The binder covers a surface of the PxKF domain-containing protein from Cohnella zeiphila that is built from β-strands and their flanking loops. This surface offers an exposed strand edge, a patch of hydrophobic side chains and a few charges. The binder is a nanobody of 126 residues. All structures and effects described here come from computational prediction, not measurement, and real binding may differ.

Target sequence, possibly one domain of the protein: MEEKIKYAATESVFKQGSTVPVKFRLLDKTGAAITDAKATIMIAEVVNDKVGEEQEAVSTSGAVSGNEFRYDKTEGLYIFNLSTKSLHEGMYQIKIQYASDSTLNAANTEYVNLRLR

Starting nanobody: EVQLQASGGGLVQAGGSLRLSCAASGRTSSSNIYAWFRQAPGKEREFVTAIIGSDGSTSYTDSVKGRFTISRDNAKNTVYLEMNSLKPEDTAVYYCATSTLLIIIGNQYVAPADYWGQGTQVTVSS

The two are predicted to dock like this:
């Protein structure tokens, strides 16, 4: 089975120690919002183009359970406020996984990169 | 599986205009976001613009805002990039891509691309 190649074409750069909001919109085949998905975020350091071990991303919000996104009805987006306080400077890959009944039970995974300086 | 074919590139003088096309085929109904990226020689691929299929929302990188326009013709399963007021800095291979997600990190749009088309060369002469 061929794996899809997934990557962000644009590298985002943030100050180490800052809060980095991560947001996405999830739509079904008709373009309607999917508001009940379970979405989680993992993070791994990338050294010399090799992705290291994944770990659960840490939120700065006390209202978030572990590494799970919250759906914001006002913005229509899933939101996770990523803490970078426990991360050193470097390149990282973020993995977002989401699933709901509307996605036909297929696990869906997206990858994006960020750099902390 | 989605297949994308970009076309419409070419050589144009600075200040000129071009219209790129990206024809989609296959299982296009599962694709919610279409985007254009570009890659200049010796540089990394960069995001240019995206359109969210069902609601028509668009986003543009700052360097093309006001000059480039993305649009979609659902009947033809085709996405267009109208490029006006072209500059030598716009010279690049332009790629179209599609995904189910458009992600925002901080205040920047990131379009992870599940499927990519072959690129089309745009060359802007001074």
């Amino acid at each position: 089975m061929e794996e899809k190649i997934k990557y962000a074409a644009t590298e985002s750069v943030f100050k180490q120690g800052s809060t980095v909001p991560v947001k996405f919109r999830l739509l079904d085949k008709t373009g309607a919002a999917i508001t009940d998905a379970k979405a989680t975020i993992m993070i791994a350091e990338v050294v010399n183009d090799k992705v290291g071990e994944e770990q659960e991303a840490v939120s700065t919000s006390g209202a978030v359970s572990g590494n799970e996104f919250r759906y914001d009805k006002t913005e229509g987006l899933y939101i996770f406020n990523l803490s970078t306080k426990s991360l050193h400077e470097g390149m990282y890959q973020i993995k977002i996984q989401y699933a709901s009944d509307s996605t036909l039970n297929a696990a869906n995974t997206e990858y994006v990169n960020l750099r902390l300086r | 599986e989605v297949q994308l074919q970009a076309s419409g590139g070419g050589l144009v003088q600075a200040g000129g205009s071009l219209r790129l096309s990206c024809a989609a085929s296959g299982r296009t109904s599962s694709s919610n976001i279409y985007a254009w990226f570009r890659q200049a020689p010796g540089k990394e691929r960069e995001f240019v613009t995206a359109i969210i299929g069902s609601d028509g929302s668009t986003s543009y990188t700052d360097s093309v805002k006001g000059r480039f326009t993305i649009s979609r013709d659902n009947a033809k399963n085709t996405v267009y990039l109208e490029m006006n007021s072209l500059k030598p800095e716009d010279t690049a291979v332009y790629y179209c891509a599609t995904s189910t997600l458009l992600i925002i990190i901080g205040n920047q749009y990131v379009a992870p691309a599940d499927y990519w088309g072959q690129g089309t060369q745009v060359t802007v002469s001074s």

Numbering runs sequentially along each chain, not by an antibody scheme. At the start, most contacts come from CDR3, the third binding loop. Binder I104 and G106 form backbone hydrogen bonds with target K23 and P21, while binder L101, I103, I105 and V110 cover the hydrophobic patch. In CDR2, binder D55 forms a salt bridge with target R25. Each step edits the parent sequence, meaning the best nanobody so far.

## Step 1: N32S+A113D

Should the binder carry N32S+A113D, its affinity is predicted to fall. Before the edits, N32 in CDR1 rests against target L27, and A113 in CDR3 grazes target K6. The variant has no reliable pose, so its contacts cannot explain the loss or separate the edits. Both are dropped.

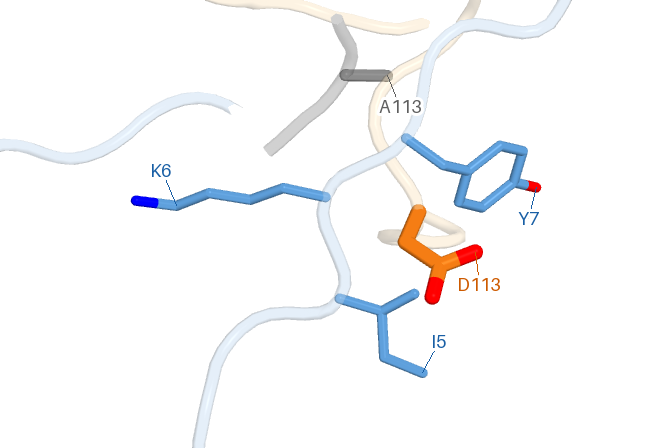
A113D, laid onto the parent's pose, with the old side chain in gray, the new one in orange and target I5, K6 and Y7 in blue. Throughout, dashed lines are the polar contacts of just the one model drawn; a bond that most other predictions lack is treated as absent in the text.

## Step 2: I52S+G106R+Y115F

Swapped into the parent sequence, I52S+G106R+Y115F severely impairs predicted binding. In the parent, binder G106 pairs with the backbone of target P21, binder I52 brushes target R25, and binder Y115 makes no lasting contact. The variant cannot be placed with confidence. A bulky arginine may disturb the backbone pairing, but no edit is isolated here, and none is kept.

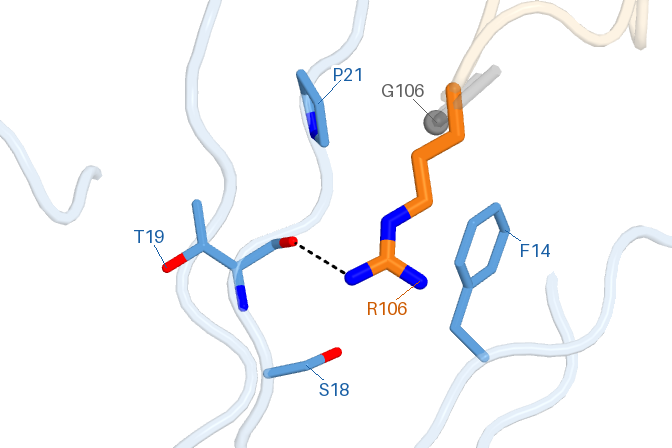
G106R beside target F14, S18, T19 and P21.

## Step 3: V110Y

With V110Y, modelled binding improves. Valine at this CDR3 position touches only target V112. Tyrosine keeps that contact, reaches target A8, and hydrogen-bonds to target S12 and the backbone of T10. A ring tipped with a hydroxyl plausibly suits this border between hydrophobic patch and polar loop.

The pose also shifts. Binder T100 gains packing and a backbone hydrogen bond with target L27, and binder D114 no longer sits near the like charge of target E110, so the benefit may be partly indirect. V110Y enters the parent sequence.

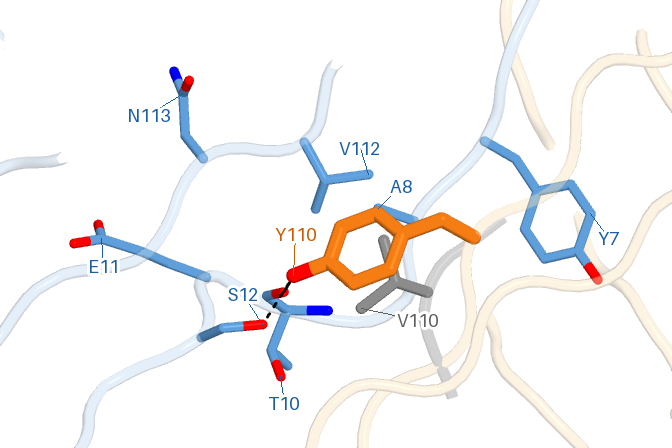
V110Y among target A8, T10, S12 and V112.

## Step 4: S54Y+I103Y+I104V

Computed affinity following S54Y+I103Y+I104V turns out far lower. In the parent, binder I103 lies against target I96, E110 and V112, binder I104 bonds to the backbone of target K23, and binder S54 skims target R25. No dependable pose emerges for the variant. Tyrosine may be too large for the space at binder position 103, though the edits are not separated. All are discarded.

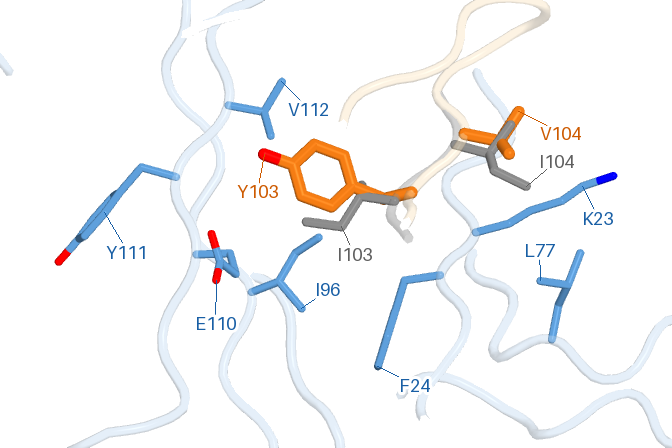
I103Y+I104V with target K23, F24, I96, E110 and V112.

## Step 5: A50E+S59L

Should the binder carry A50E+S59L, its affinity is expected to drop. Both edits lie in CDR2. Binder A50 sits against target Y7, a contact that glutamate fails to hold, while binder position 59 has no stable contact before or after. Replacing a small nonpolar group with a charge beside an aromatic ring is the likelier cause. The parent sequence stands.

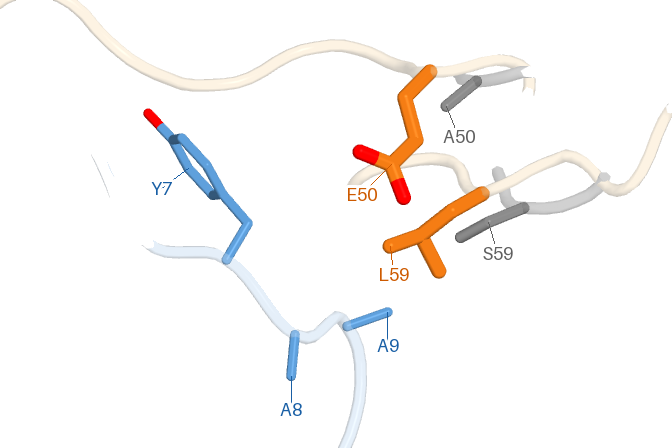
A50E+S59L with target Y7, A8 and A9.

## Step 6: Q108H+A111F

Introduced into the parent sequence, Q108H+A111F boosts predicted binding. In CDR3, Q108 touches target S12, and histidine extends this contact to target F14, perhaps because one ring settles well against another. Binder F111, like the alanine before it, only grazes target I5 and Y7. Elsewhere, binder S29 gains a hydrogen bond to the backbone of target T30. Neither edit can be credited alone, and both carry forward.

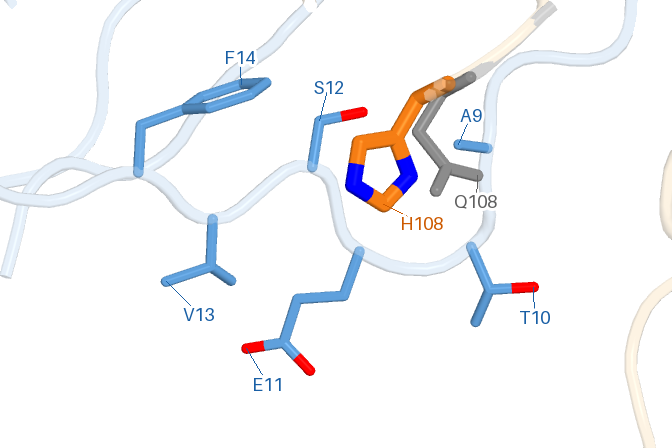
Q108H near target S12, V13 and F14.

## Step 7: I52D+L101R

With I52D+L101R, modelled binding weakens. Each edit trades packing for a salt bridge. Binder I52 leans on target R25, and aspartate pairs with its charge instead. Binder L101 lies against target F24, Y98 and E110, whereas arginine only bridges to E110.

Around target R25, binder S31, I33 and S54 gain contacts, but binder D55 loses its salt bridge. CDR1 also loses contacts with target L27 and T30. New charge pairs may therefore cost more in displaced interactions than they bring. The edits are dropped.

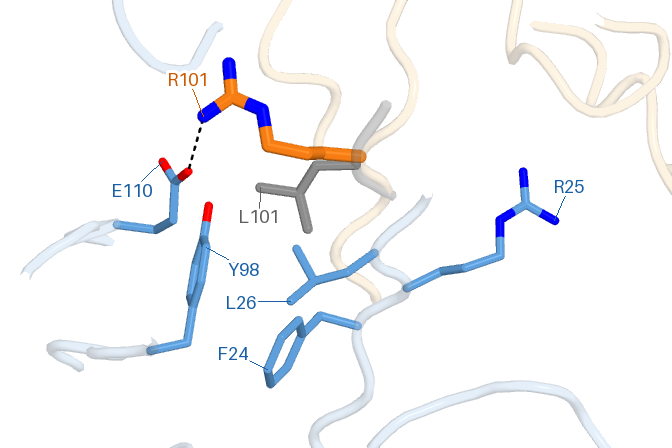
L101R with target F24, R25, Y98 and E110.

## Step 8: S31N+L101R+Y109W

Predicted affinity following S31N+L101R+Y109W turns out higher. This time binder R101 preserves leucine's packing against target F24 and Y98, adds target L26, hydrogen-bonds to Y98 and bridges to target E110. Arginine can serve such a mixed site with its hydrocarbon stem and charged tip.

Binder position 31 still touches target G31, binder position 109 still only brushes target Y7 and A8, and binder H108 loses target F14. The contrast with step 7 suggests that I52D is the liability there, although L101R is not tested alone. All three edits join the parent sequence.

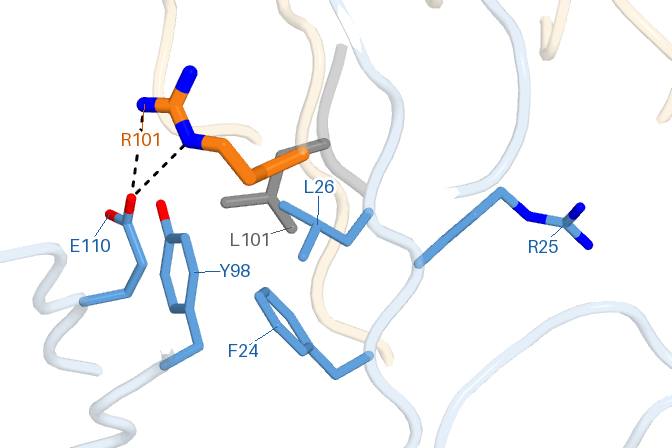
L101R among target F24, L26, Y98 and E110.

## Step 9: N32Y+Y110V

Should the binder carry N32Y+Y110V, its affinity is predicted to rise. In CDR1, N32 by now only skims the target from L27 to G31. Tyrosine lies against target K29 and G31 and hydrogen-bonds to the K29 backbone. Binder N31 gains a hydrogen bond to the backbone of target G31, and binder T100 and R101 reach target L104 and N105, respectively, though CDR1 gives up some packing on target L27 and T30.

Y110V reverses step 3, surrendering target A8 and S12 while keeping V112. The new loop contacts may outweigh that loss, so this does not show that valine is the better residue. Both edits are kept.

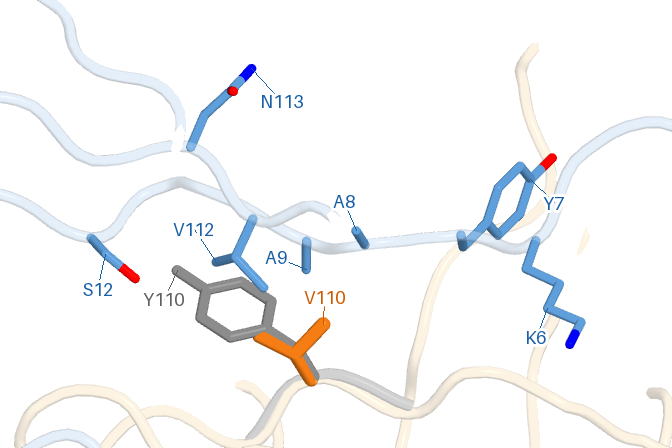
Y110V with target A8, S12 and V112.

## Step 10: G106S

Placed in the parent sequence, G106S leaves computed binding about the same. Serine retains glycine's backbone hydrogen bond to target P21 and adds a contact with target F14. Glycine thus appears dispensable here, but the extra contact brings no clear gain, and the edit is not adopted.

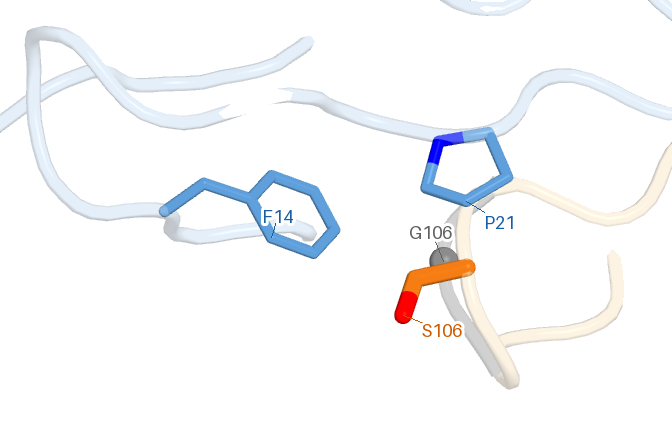
G106S beside target F14 and P21.

## Step 11: T100V+R101Y

With T100V+R101Y, predicted binding weakens sharply. Binder T100 pairs with the backbone of target L27 and touches target L104, whereas valine merely grazes target R25 and L27. Tyrosine at binder position 101 loses arginine's packing, hydrogen bond and salt bridge, and barely reaches target R25 and A107. Binder I103 also loses target F24, and binder D114 loses target L104. This part of CDR3 seems to be an anchor, though either edit could be what loosens it. Neither is kept.

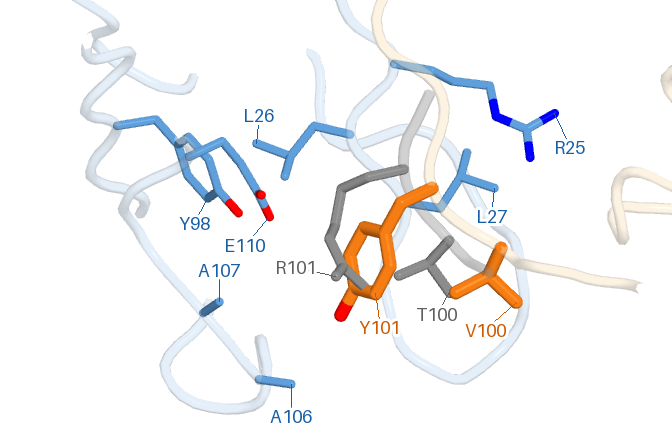
T100V+R101Y with target R25, L27, Y98, A107 and E110.

## Step 12: S29Y+I103V

Modelled affinity following S29Y+I103V comes out lower. In CDR1, S29 hydrogen-bonds to the backbone of target T30, while tyrosine simply rests on target K29 and T30. Binder N31 loses its bond to target G31, although binder I33 regains target L27. The shorter valine at binder position 103 keeps target F24, I96 and V112 but no longer reaches E110. Lost hydrogen bonds, looser packing or both may be responsible, and the parent sequence stays.

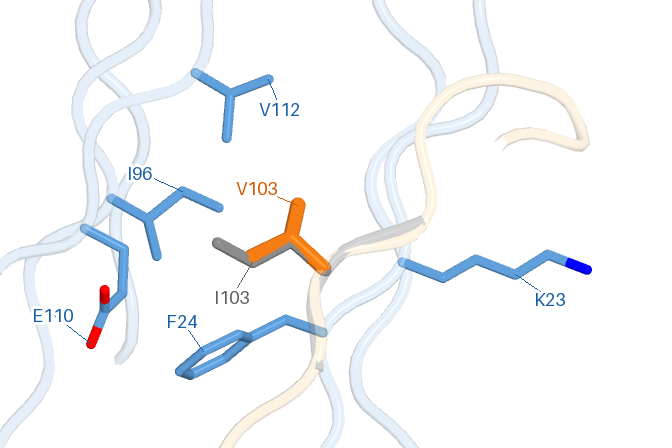
I103V among target F24, I96, E110 and V112.

## Step 13: P112R

Should the binder carry P112R, its affinity is expected to hold roughly steady. In CDR3, P112 lies against target E110. Arginine forms a salt bridge there, but also presses against the positive charge of target K6, and binder R101 loses target N105. Attraction and repulsion may cancel. Proline is retained.

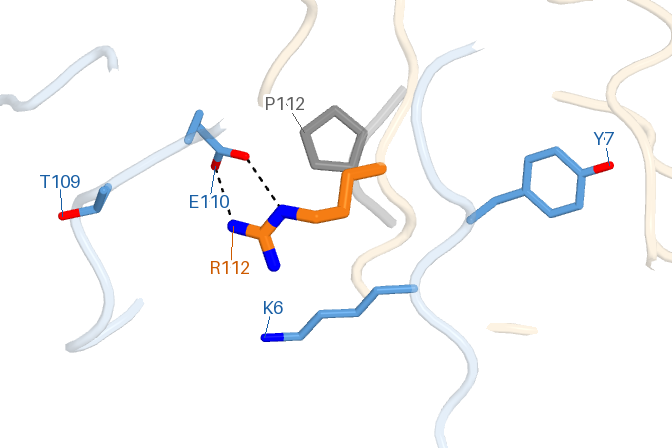
P112R with target K6 and E110.

## Step 14: I104V

Swapped into the parent sequence, I104V makes little difference to predicted binding. Both residues hold target K23 through a backbone hydrogen bond, which does not need isoleucine's extra carbon. This points to one or both tyrosines as the problem in step 4, although the parent sequence has since changed. Isoleucine stays.

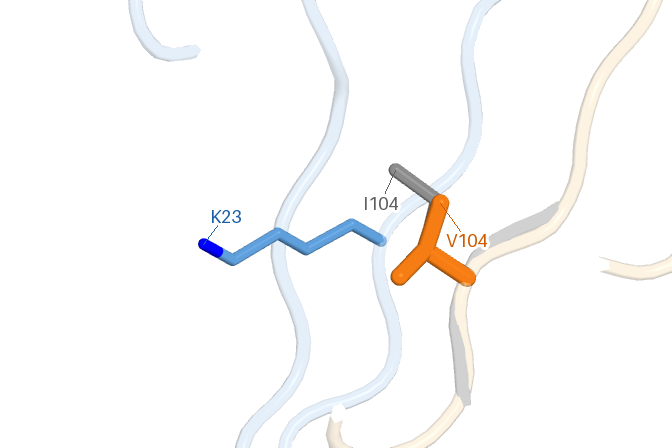
I104V beside target K23.

## Step 15: D55Y

With D55Y, computed binding weakens. Binder D55 forms a salt bridge with target R25, which the uncharged tyrosine hardly touches. Because this edit comes alone, it is the clearest sign that the charge pair contributes, and it agrees with step 7. The edit is rejected.

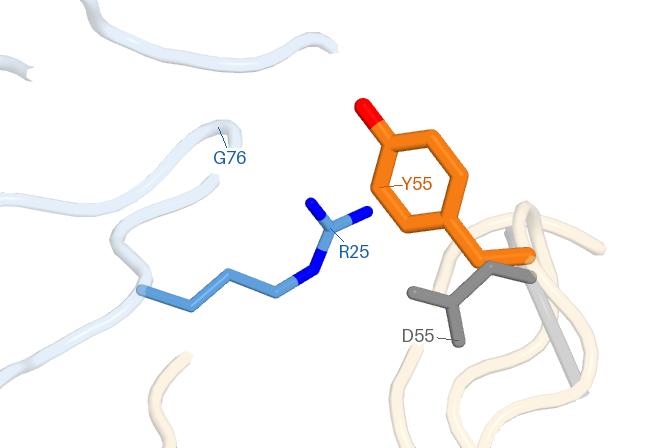
D55Y with target R25 and G76.

## Step 16: G106D+P112K

Predicted affinity following G106D+P112K is essentially unchanged. Binder D106 keeps the backbone bond to target P21 and adds packing against target F14 and P21. Binder K112 touches target E110, as proline does, and hydrogen-bonds to the backbone of target Y111. Meanwhile, binder R101 shifts its packing from target F24 and L26 to E110, and binder T100 loses target L104. Gains and losses appear to balance, and neither edit is adopted.

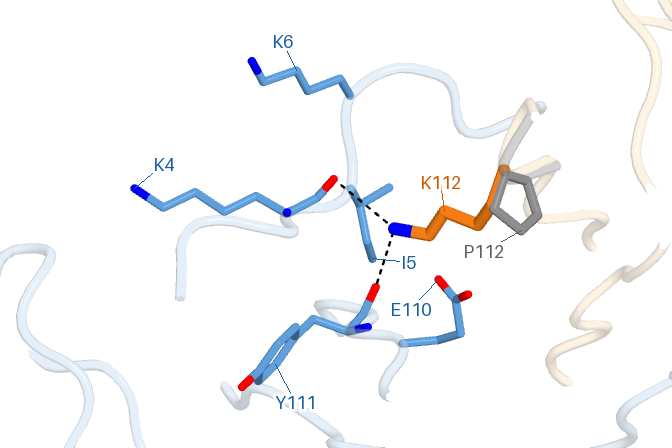
P112K near target K6, E110 and Y111.

## What this target wants

The best design is the parent sequence established in step 9, whose predicted binding is far better than that of the start. It carries S31N+N32Y+L101R+Q108H+Y109W+A111F, with position 110 back at valine.

Final nanobody: EVQLQASGGGLVQAGGSLRLSCAASGRTSSNYIYAWFRQAPGKEREFVTAIIGSDGSTSYTDSVKGRFTISRDNAKNTVYLEMNSLKPEDTAVYYCATSTRLIIIGNHWVFPADYWGQGTQVTVSS

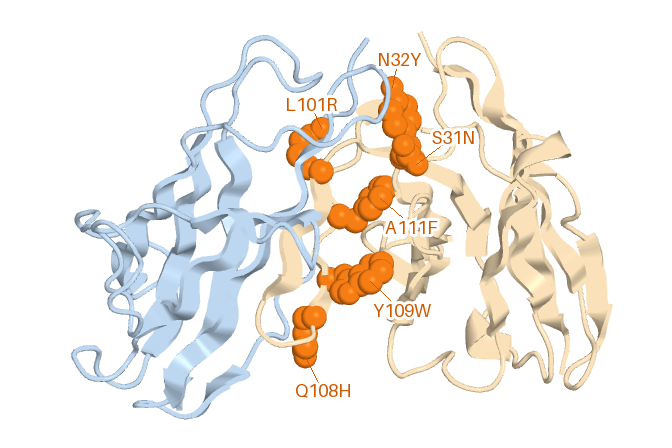
The whole final complex, with the target in pale blue, the binder in pale orange and side chains that differ from the start as orange spheres.

The predictions favor a CDR3 that runs along the target's strand edge, with binder T100, L102, I104 and G106 pairing to the backbone of target L27, R25, K23 and P21. Some variety is tolerated: valine at binder position 104, and serine or aspartate at 106. Between these, binder positions 103 and 105 supply aliphatic side chains to the hydrophobic patch. Arginine suits binder position 101 when it can both pack against target F24 and Y98 and pair with target E110.

Around this core, the predictions favor binder I52 and a negative D55 at target R25, a small residue at binder position 50, and hydrogen-bonding side chains at binder positions 29, 31 and 32 for the target's K29 to G31 loop. Binder position 110 covers target V112 with either valine or tyrosine, and tyrosine does better in the only isolated comparison.

They argue against replacing binder D55 with tyrosine and, less certainly because the edits come in groups, against acidic residues at binder positions 50 and 52, tyrosine at 103, arginine at 106, and replacing T100 and R101 together. An added salt bridge is not enough by itself to improve predicted binding, as its value seems to depend on the neighboring charges and the contacts it displaces.